The target was the protein GrpE from Actinomycetes: MDNLRKRYARELDRERAAERSRVAGAWLPVVDNLERAIGHAGDRSDAVIEGVRSILENALQVLEQLGFPRDAEAGVPFDPGRHEVVSVVDHPDSAPGTVLEVLRPGYGEGSRQLRPAAVVVSRRGE

The starting binder was a nanobody (VHH): QVQLQESGGGLVQPGGSLRLSCAASGTSSSGSSMGWYRQAPGKERELVASIRGSGATRYAESVEGRFTISRDNVKNTLYLQMNSLKPEDTAMYYCRDSLWKSWGQGTQVTVSS

Folding the sequences together gives this model.
């Protein structure tokens, strides 16, 4: 009875974590579209754009509080646990394997990663 | 829109300390990752330290143990405490908000005898 109860508890915990990740992951296209909309606005700062910026900030805070922080750091060493390489470019001023640009942010970390950051990395130029 | 203004740079002797500040105005910064970058002449900008909205921090290997990043969400100000400075730390230092991809104007740090 105790061993069976402990097994069910572990299985329930895994299922809850998996569903949390699935639900959070389903929201990422919405968050991406908010970022895209703000990017198209450029330097505008009217009330509508500032409202959208606030909504995005709130959504990112919710994701981080749920355990899915945004990852968009450039200028760091490539890490296959954090990043997915989209392209490799010659860049003589950076160490090989440096993240030069983040094309799409990642969310989550470690075993709770929803998606890796999509990045451009450096290679030693010839 | 987010506007960033760095301050606190200057000339200091090796082994000395400086504290950089970055005042952010506009959108709240609590949900975004912010960082300090540096650029020496003829080199690319490199990440020195970053801090997430949760307070989690990350440091470049070359500064770990010597530099401390912190954030005051009430003042919307990012800090970099730099201790045990070396000539190799000489660079223009920039703060950056990764969500808005904003840069400040930079503040010069020079470590020299």
């Amino acid at each position: 009875m105790d061993n069976l109860r402990k097994r069910y508890a572990r299985e329930l915990d895994r299922e809850r974590a998996a569903e949390r990740s699935r639900v959070a992951g389903a929201w990422l296209p919405v968050v991406d579209n908010l970022e895209r909309a703000i990017g198209h606005a450029g330097d505008r700062s009217d009330a509508v754009i500032e409202g959208v910026r606030s909504i995005l900030e709130n959504a990112l805070q919710v994701l981080e509080q749920l355990g899915f922080p945004r990852d968009a750091e450039a200028g760091v060493p490539f890490d296959p646990g954090r990043h997915e390489v989209v392209s490799v470019v010659d860049h003589p001023d950076s160490a090989p394997g440096t993240v030069l640009e983040v094309l799409r942010p990642g969310y989550g970390e470690g075993s709770r990663q929803l998606r890796p950051a999509a990045v451009v990395v450096s290679r030693r130029g010839e | 829109q987010v506007q960033l203004q760095e301050s606190g740079g200057g000339l200091v002797q090796p082994g000395g300390s400086l504290r950089l500040s970055c005042a952010a105005s506009g959108t709240s910064s609590s949900g975004s990752s912010m960082g300090w970058y540096r650029q020496a002449p003829g080199k690319e900008r490199e990440l020195v330290a970053s801090i997430r909205g949760s307070g989690a921090t990350r440091y470049a290997e070359s500064v770990e143990g010597r530099f401390t990043i912190s954030r005051d969400n009430v003042k919307n100000t990012l800090y970099l405490q730099m201790n045990s400075l070396k000539p190799e730390d000489t660079a223009m230092y920039y703060c950056r908000d990764s969500l808005w991809k904003s840069w400040g104007q930079g503040t010069q740090v020079t470590v020299s005898s």

The site combined a helical face, carrying target Ile38, Leu56, Leu60 and Glu64, with loops bearing target Arg70, Glu73 and Glu109. The nanobody's CDR3 lay against the helices, its CDR2 met the three glutamates, and its framework ran along target Ala74 to Val76.

All structures and binding effects here were computed, and none was measured. Numbering is sequential along each chain, not an antibody scheme, and residues belong to the binder unless assigned to the target. Each mutant was built on and compared with the parent sequence, meaning the best design at that point.

The first mutant combined G53K and L99Y. Gly53 in CDR2 grazed target Glu64, while Leu99 in CDR3 nestled among target Glu35, Leu56, Leu60 and Arg70. The pair was far less likely to bind, by the model. No reliable complex emerged, and either larger side chain may have crowded the interface.

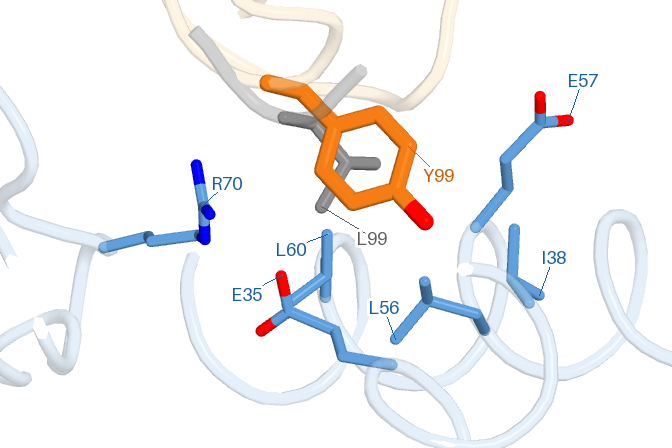
L99Y beside target Glu35, Leu56, Leu60 and Arg70, with the old side chain gray, the new one orange and target residues blue. Here and below, any dashes link polar atoms that lie close in one sampled model; the text goes by what most predictions agree on, which may be fewer bonds.

R58I replaced a CDR2 arginine that formed a salt bridge with target Glu73, close to the like charge of target Arg82. The predicted effect was strongly negative. The binder could not be placed with confidence, plausibly because isoleucine cannot pair with a carboxylate.

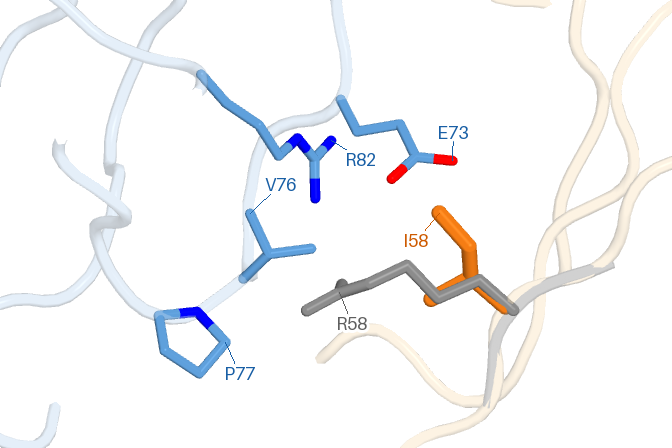
R58I laid onto the parent's pose, near target Glu73, Val76 and Arg82.

R52F and G53L changed adjacent CDR2 residues. Arg52 rested on target Pro69 and paired with target Glu109, while Gly53 lay by target Glu64. The mutant was predicted to bind much more weakly, with no dependable pose. Two hydrophobic groups probably suited this acidic patch poorly, though their effects could not be separated.

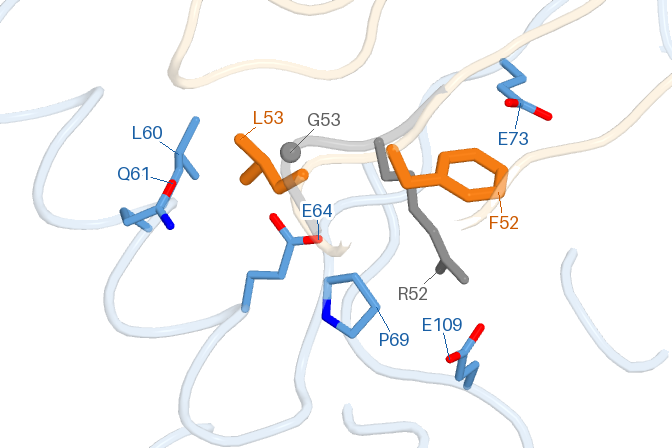
R52F and G53L overlaid on the parent's pose, with target Glu64, Pro69 and Glu109.

G53S put a small hydroxyl side chain where glycine had only brushed target Glu64. It was expected to enhance affinity and was carried forward. Ser53 hydrogen-bonded to that glutamate, and Arg52 now leaned on it too. Serine apparently supplied a donor without needing much room.

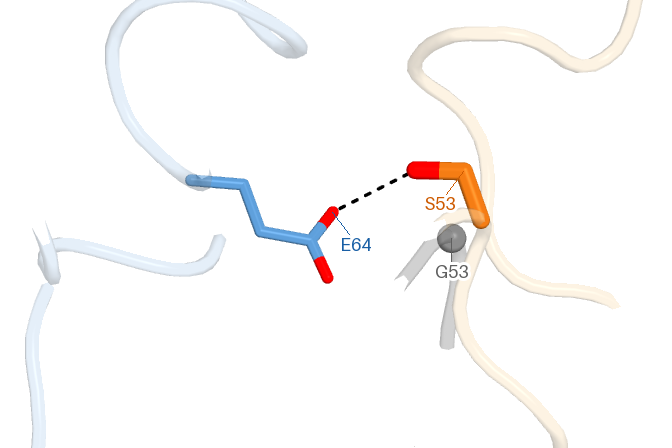
G53S beside target Glu64.

G31I came with W100F. Gly31 in CDR1 skimmed target Glu57, Leu60 and Gln61; Trp100 in CDR3 lay against target Ile38 and Arg53 and hydrogen-bonded to target Glu57. The predicted effect was about neutral, so the parent sequence stayed. Ile31 hardly reached the target, and Phe100 lost the hydrogen bond but covered target Arg53 and Glu57, perhaps an adequate substitute.

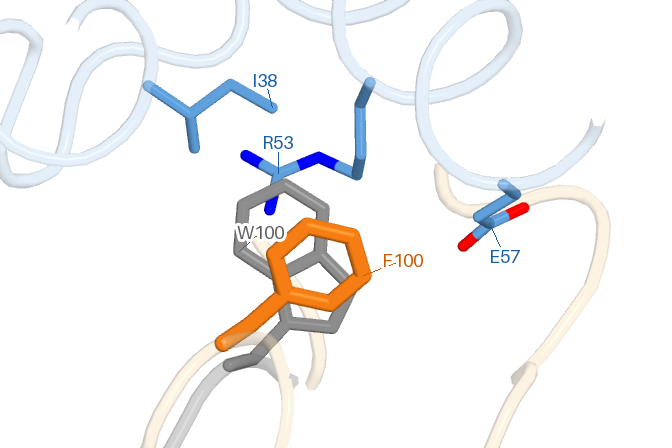
W100F with target Ile38, Arg53 and Glu57.

G26A and S54K altered a CDR1 glycine with no lasting contact and a CDR2 serine that held target Glu64 through backbone and side-chain hydrogen bonds. The pair was computed to be unfavorable. Lys54 touched target Glu64 and Gln65, and Leu99 gained contact with target Arg70, but both bonds were gone. Opposite charge seemingly could not replace them.

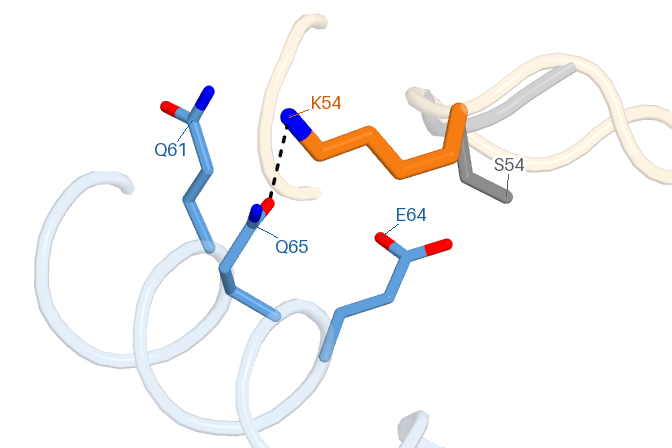
S54K with target Gln61, Glu64 and Gln65.

R58N exchanged the arginine paired with target Glu73 for a short, neutral amide. It was expected to reduce affinity. Asn58 settled on target Val76, Leu47 lost its backbone hydrogen bond to target Gly75, and Arg52 left target Glu64 and Pro69 for target Asp71. Arg58 thus seemed to help keep neighboring contacts in register.

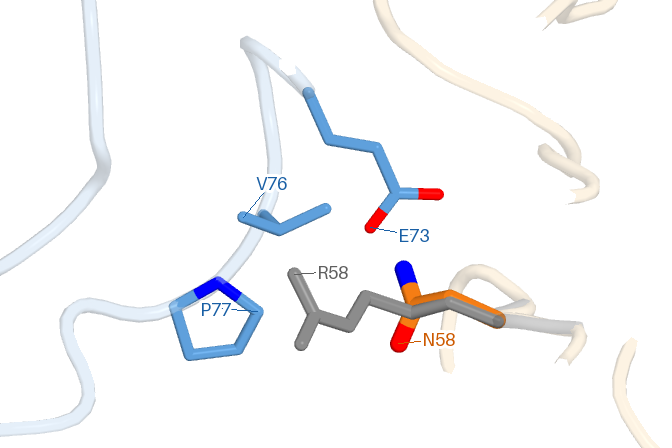
R58N near target Glu73, Val76 and Pro77, with the old binder laid onto the new pose.

G26E and W100V added a charge away from the interface and removed the indole that met target Ile38, Arg53 and Glu57. This mutant was predicted to bind more tightly and became the parent sequence. Neither new residue made a persistent contact. Arg58 gained a salt bridge to target Glu109, while Tyr37 lost its hydrogen bond to the backbone of target Ala74, a trade that did not clearly explain the gain.

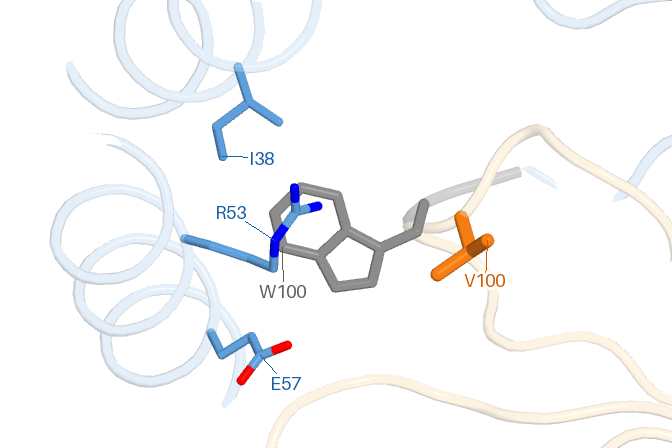
W100V with target Ile38, Arg53 and Glu57.

V100W then restored tryptophan in place of the unengaged valine, keeping Glu26. It was computed to be strongly unfavorable. Yet Trp100 lay against target Ile38, Arg53, Leu56 and Glu57, and Tyr37 recovered its bond. Valine was preferred in this background for reasons the contacts did not reveal.

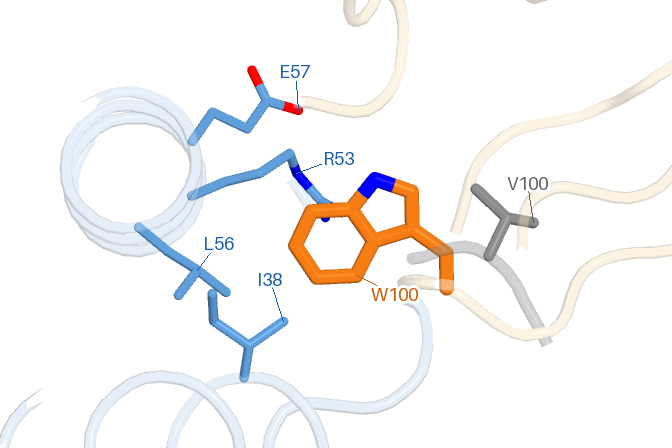
V100W with target Ile38, Arg53, Leu56 and Glu57.

R52H was paired with S98Y. Arg52 touched target Glu64 and Pro69 and bridged to target Glu109; Ser98 in CDR3 hydrogen-bonded to target Arg70. The model found this mutant much less likely to bind and gave no trustworthy complex. Histidine's shorter reach and weaker charge, tyrosine's bulk, or both could have been responsible.

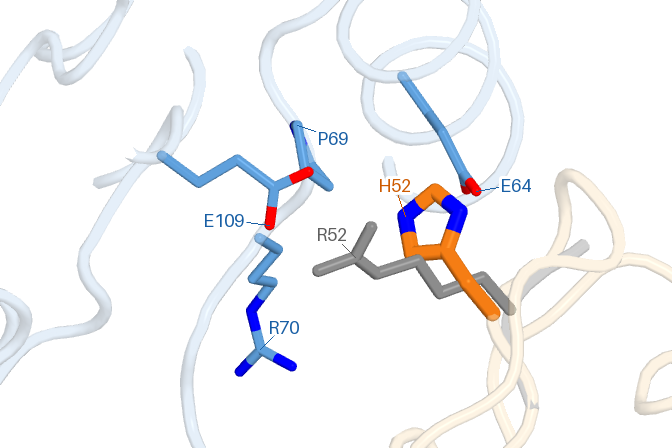
R52H placed on the parent's pose, near target Glu64, Pro69 and Glu109.

G31Q and S54Y enlarged the glycine skirting target Glu57, Leu60 and Gln61 and the serine bonded to target Glu64. They were expected to reduce affinity sharply. No convincing pose remained; a ring at position 54 may have disrupted the close approach to the glutamate, though Gln31 could have contributed.

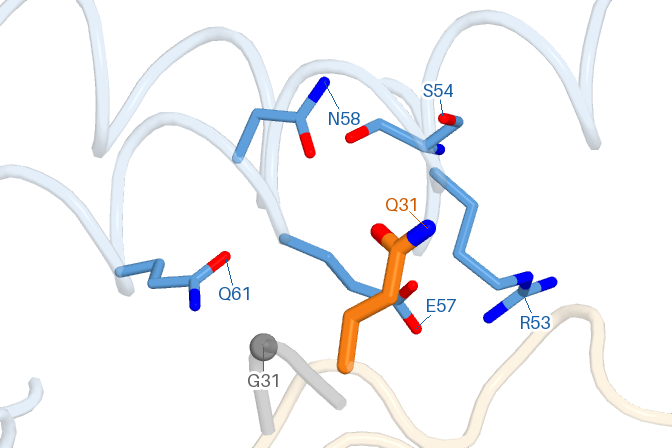
G31Q superposed on the parent's pose, near target Glu57, Asn58 and Gln61.

S98I replaced the serine bonded to target Arg70 with a beta-branched hydrophobic residue. The mutant was predicted to bind far more weakly. Ile98 touched target Arg70 and Ala72 without the hydrogen bond, and Leu99 came away from target Leu60. Branching so near the backbone may have distorted CDR3.

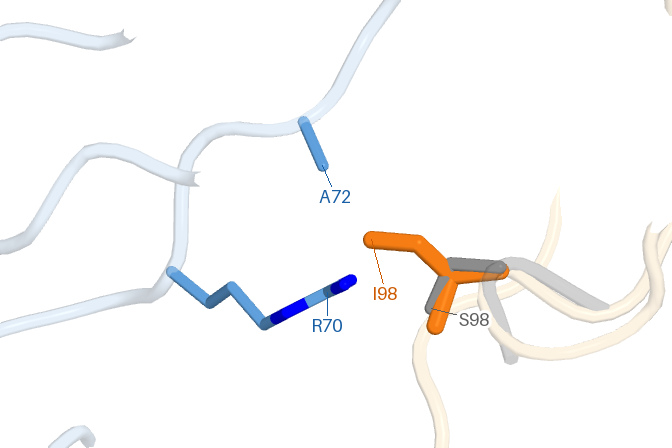
S98I with target Arg70 and Ala72.

S98L and V100W changed that same partner of target Arg70 and the valine that lacked steady contacts. The predicted effect was positive, and both edits were kept. Leu98 made a backbone hydrogen bond with target Arg70, Trp100 covered target Ile38, Arg53 and Leu56 and bonded to target Glu57, and Tyr37 re-engaged target Ala74. Since V100W alone had fared badly, Leu98 made the difference, perhaps by seating the loop in a way isoleucine could not.

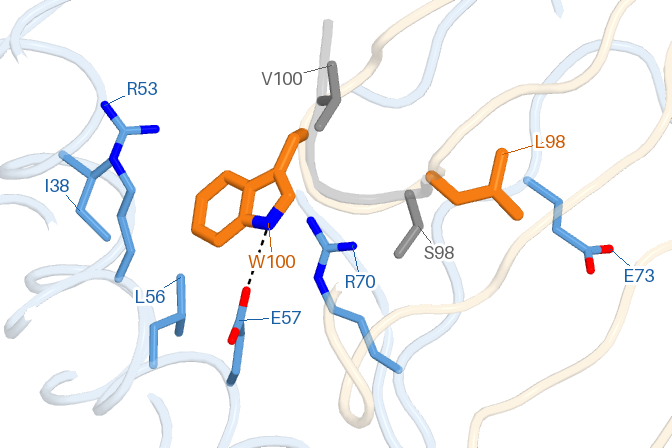
S98L and V100W with target Ile38, Arg53, Leu56, Glu57 and Arg70.

S54Y and L98K replaced the residues hydrogen-bonded to target Glu64 and Arg70, respectively. The combination was computed to be highly unfavorable and yielded no reliable structure. Tyr54 again lacked serine's compact geometry, and Lys98 may have been repelled by the target arginine.

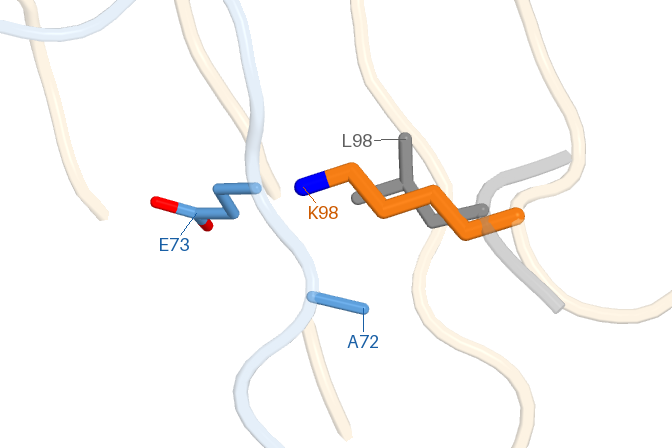
L98K laid onto the parent's pose, beside target Ala72 and Glu73.

S53K and W100Q removed a serine bonded to target Glu64 and the indole spread over the helical face. The mutant was less likely to bind, by the model. Lys53 bonded to target Gln61 instead, and Gln100 kept only a hydrogen bond to target Glu57. Losing either the serine's bond or the ring's packing could account for this.

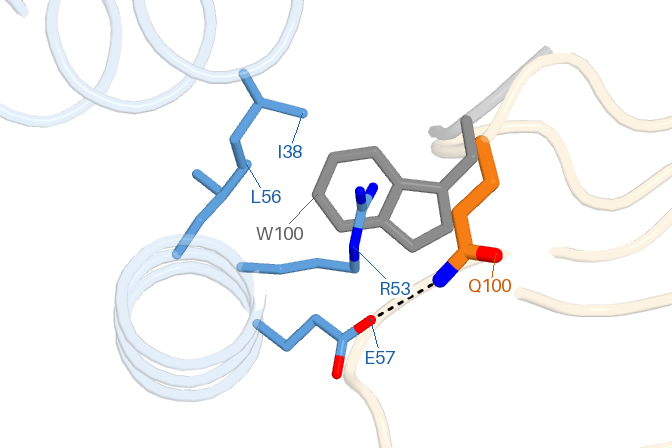
W100Q with target Ile38, Arg53, Leu56 and Glu57.

R58K kept the charge of an arginine that now bridged target Glu73 and Glu109 while resting against target Arg82. The predicted effect was negative. Lys58 made neither salt bridge yet remained near the target arginine, suggesting that the reach and shape of the guanidinium group mattered beyond its charge.

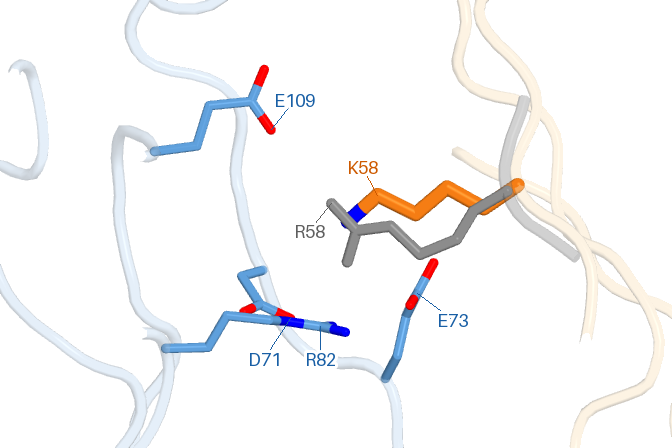
R58K among target Glu73, Arg82 and Glu109.

S50N enlarged a CDR2 serine that hydrogen-bonded to target Glu73. It was expected to reduce affinity. Asn50 kept the bond and, along with Leu98, pressed against that glutamate, but Arg58 lost its contacts with target Arg82 and Glu109. The extra bulk probably displaced a more valuable neighbor.

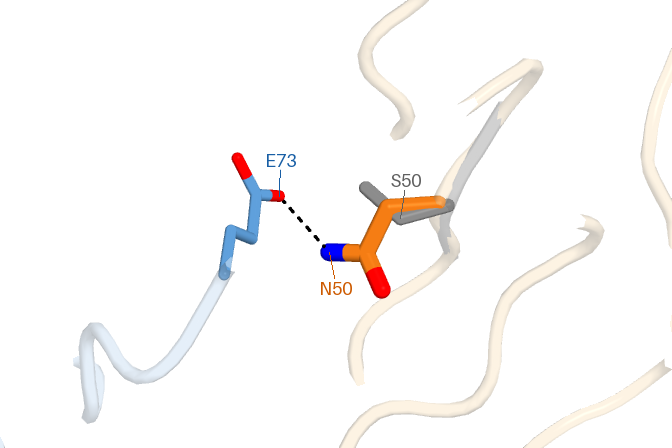
S50N beside target Glu73.

E26G and S33T changed two CDR1 residues with no stable target contact. Predicted binding was essentially unchanged, and the parent sequence was retained. Gly26 stayed clear of the target and Thr33 just grazed target Glu73, consistent with both positions being peripheral.

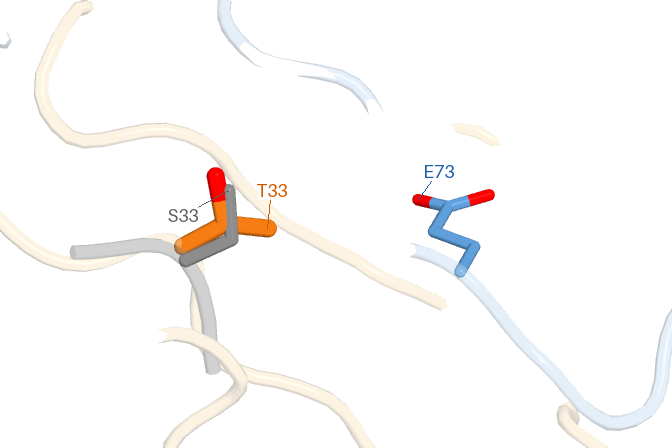
S33T beside target Glu73.

G31L and S54D replaced the glycine near target Glu57, Leu60 and Gln61 and the serine holding target Glu64. The mutant was predicted to bind much more weakly. The binder shifted, bringing Leu31 onto target Val102, Leu103 and Pro105 and leaving Asp54 near target His40. Repulsion between aspartate and target Glu64 was a plausible cause, although leucine may also have favored the other patch.

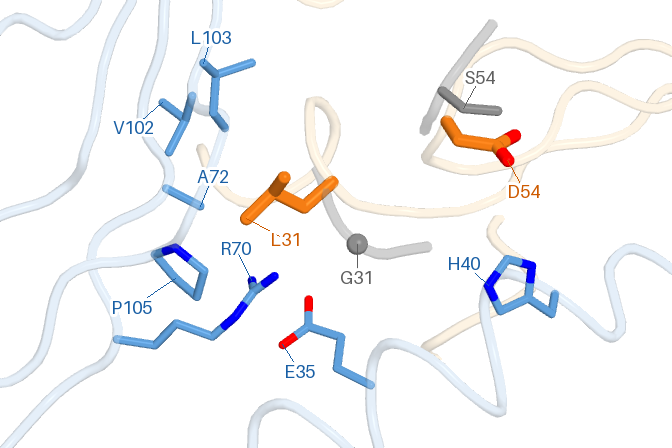
G31L and S54D with target His40, Val102, Leu103 and Pro105, the old binder laid onto the new pose.

The best design overall came from the S98L and V100W mutant. It differed from the start by G26E, G53S and S98L, and was far more likely to bind, by the model, with a confidently predicted interface.

Its sequence was: QVQLQESGGGLVQPGGSLRLSCAASETSSSGSSMGWYRQAPGKERELVASIRSSGATRYAESVEGRFTISRDNVKNTLYLQMNSLKPEDTAMYYCRDLLWKSWGQGTQVTVSS

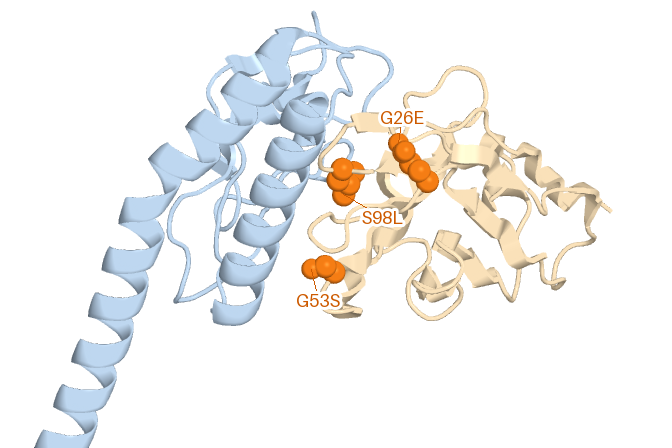
The final complex, with the target pale blue, the binder pale orange and the side chains changed by G26E, G53S and S98L as orange spheres.

The predictions favored a CDR2 matched to the target's glutamates. That meant arginine at 58 for target Glu73 and Glu109, where even lysine fell short, and small hydrogen-bonding serines at 50 for target Glu73 and at 53 for target Glu64. Arg52 and Ser54 also appeared worth keeping, though they were changed only in paired edits. Framework Tyr37 and Leu47, never varied, held the backbone of target Ala74 and Gly75.

In CDR3, the model favored Leu98 by target Arg70, with hydrophobic Leu99 and Trp100 on the helical face, although valine outperformed tryptophan when position 98 was serine. The changes to avoid, on these predictions, were removing either arginine, adding bulk or charge at the CDR2 serines, and placing isoleucine at 98. Neighboring CDR3 residues were best judged together, since more contacts did not always mean tighter predicted binding.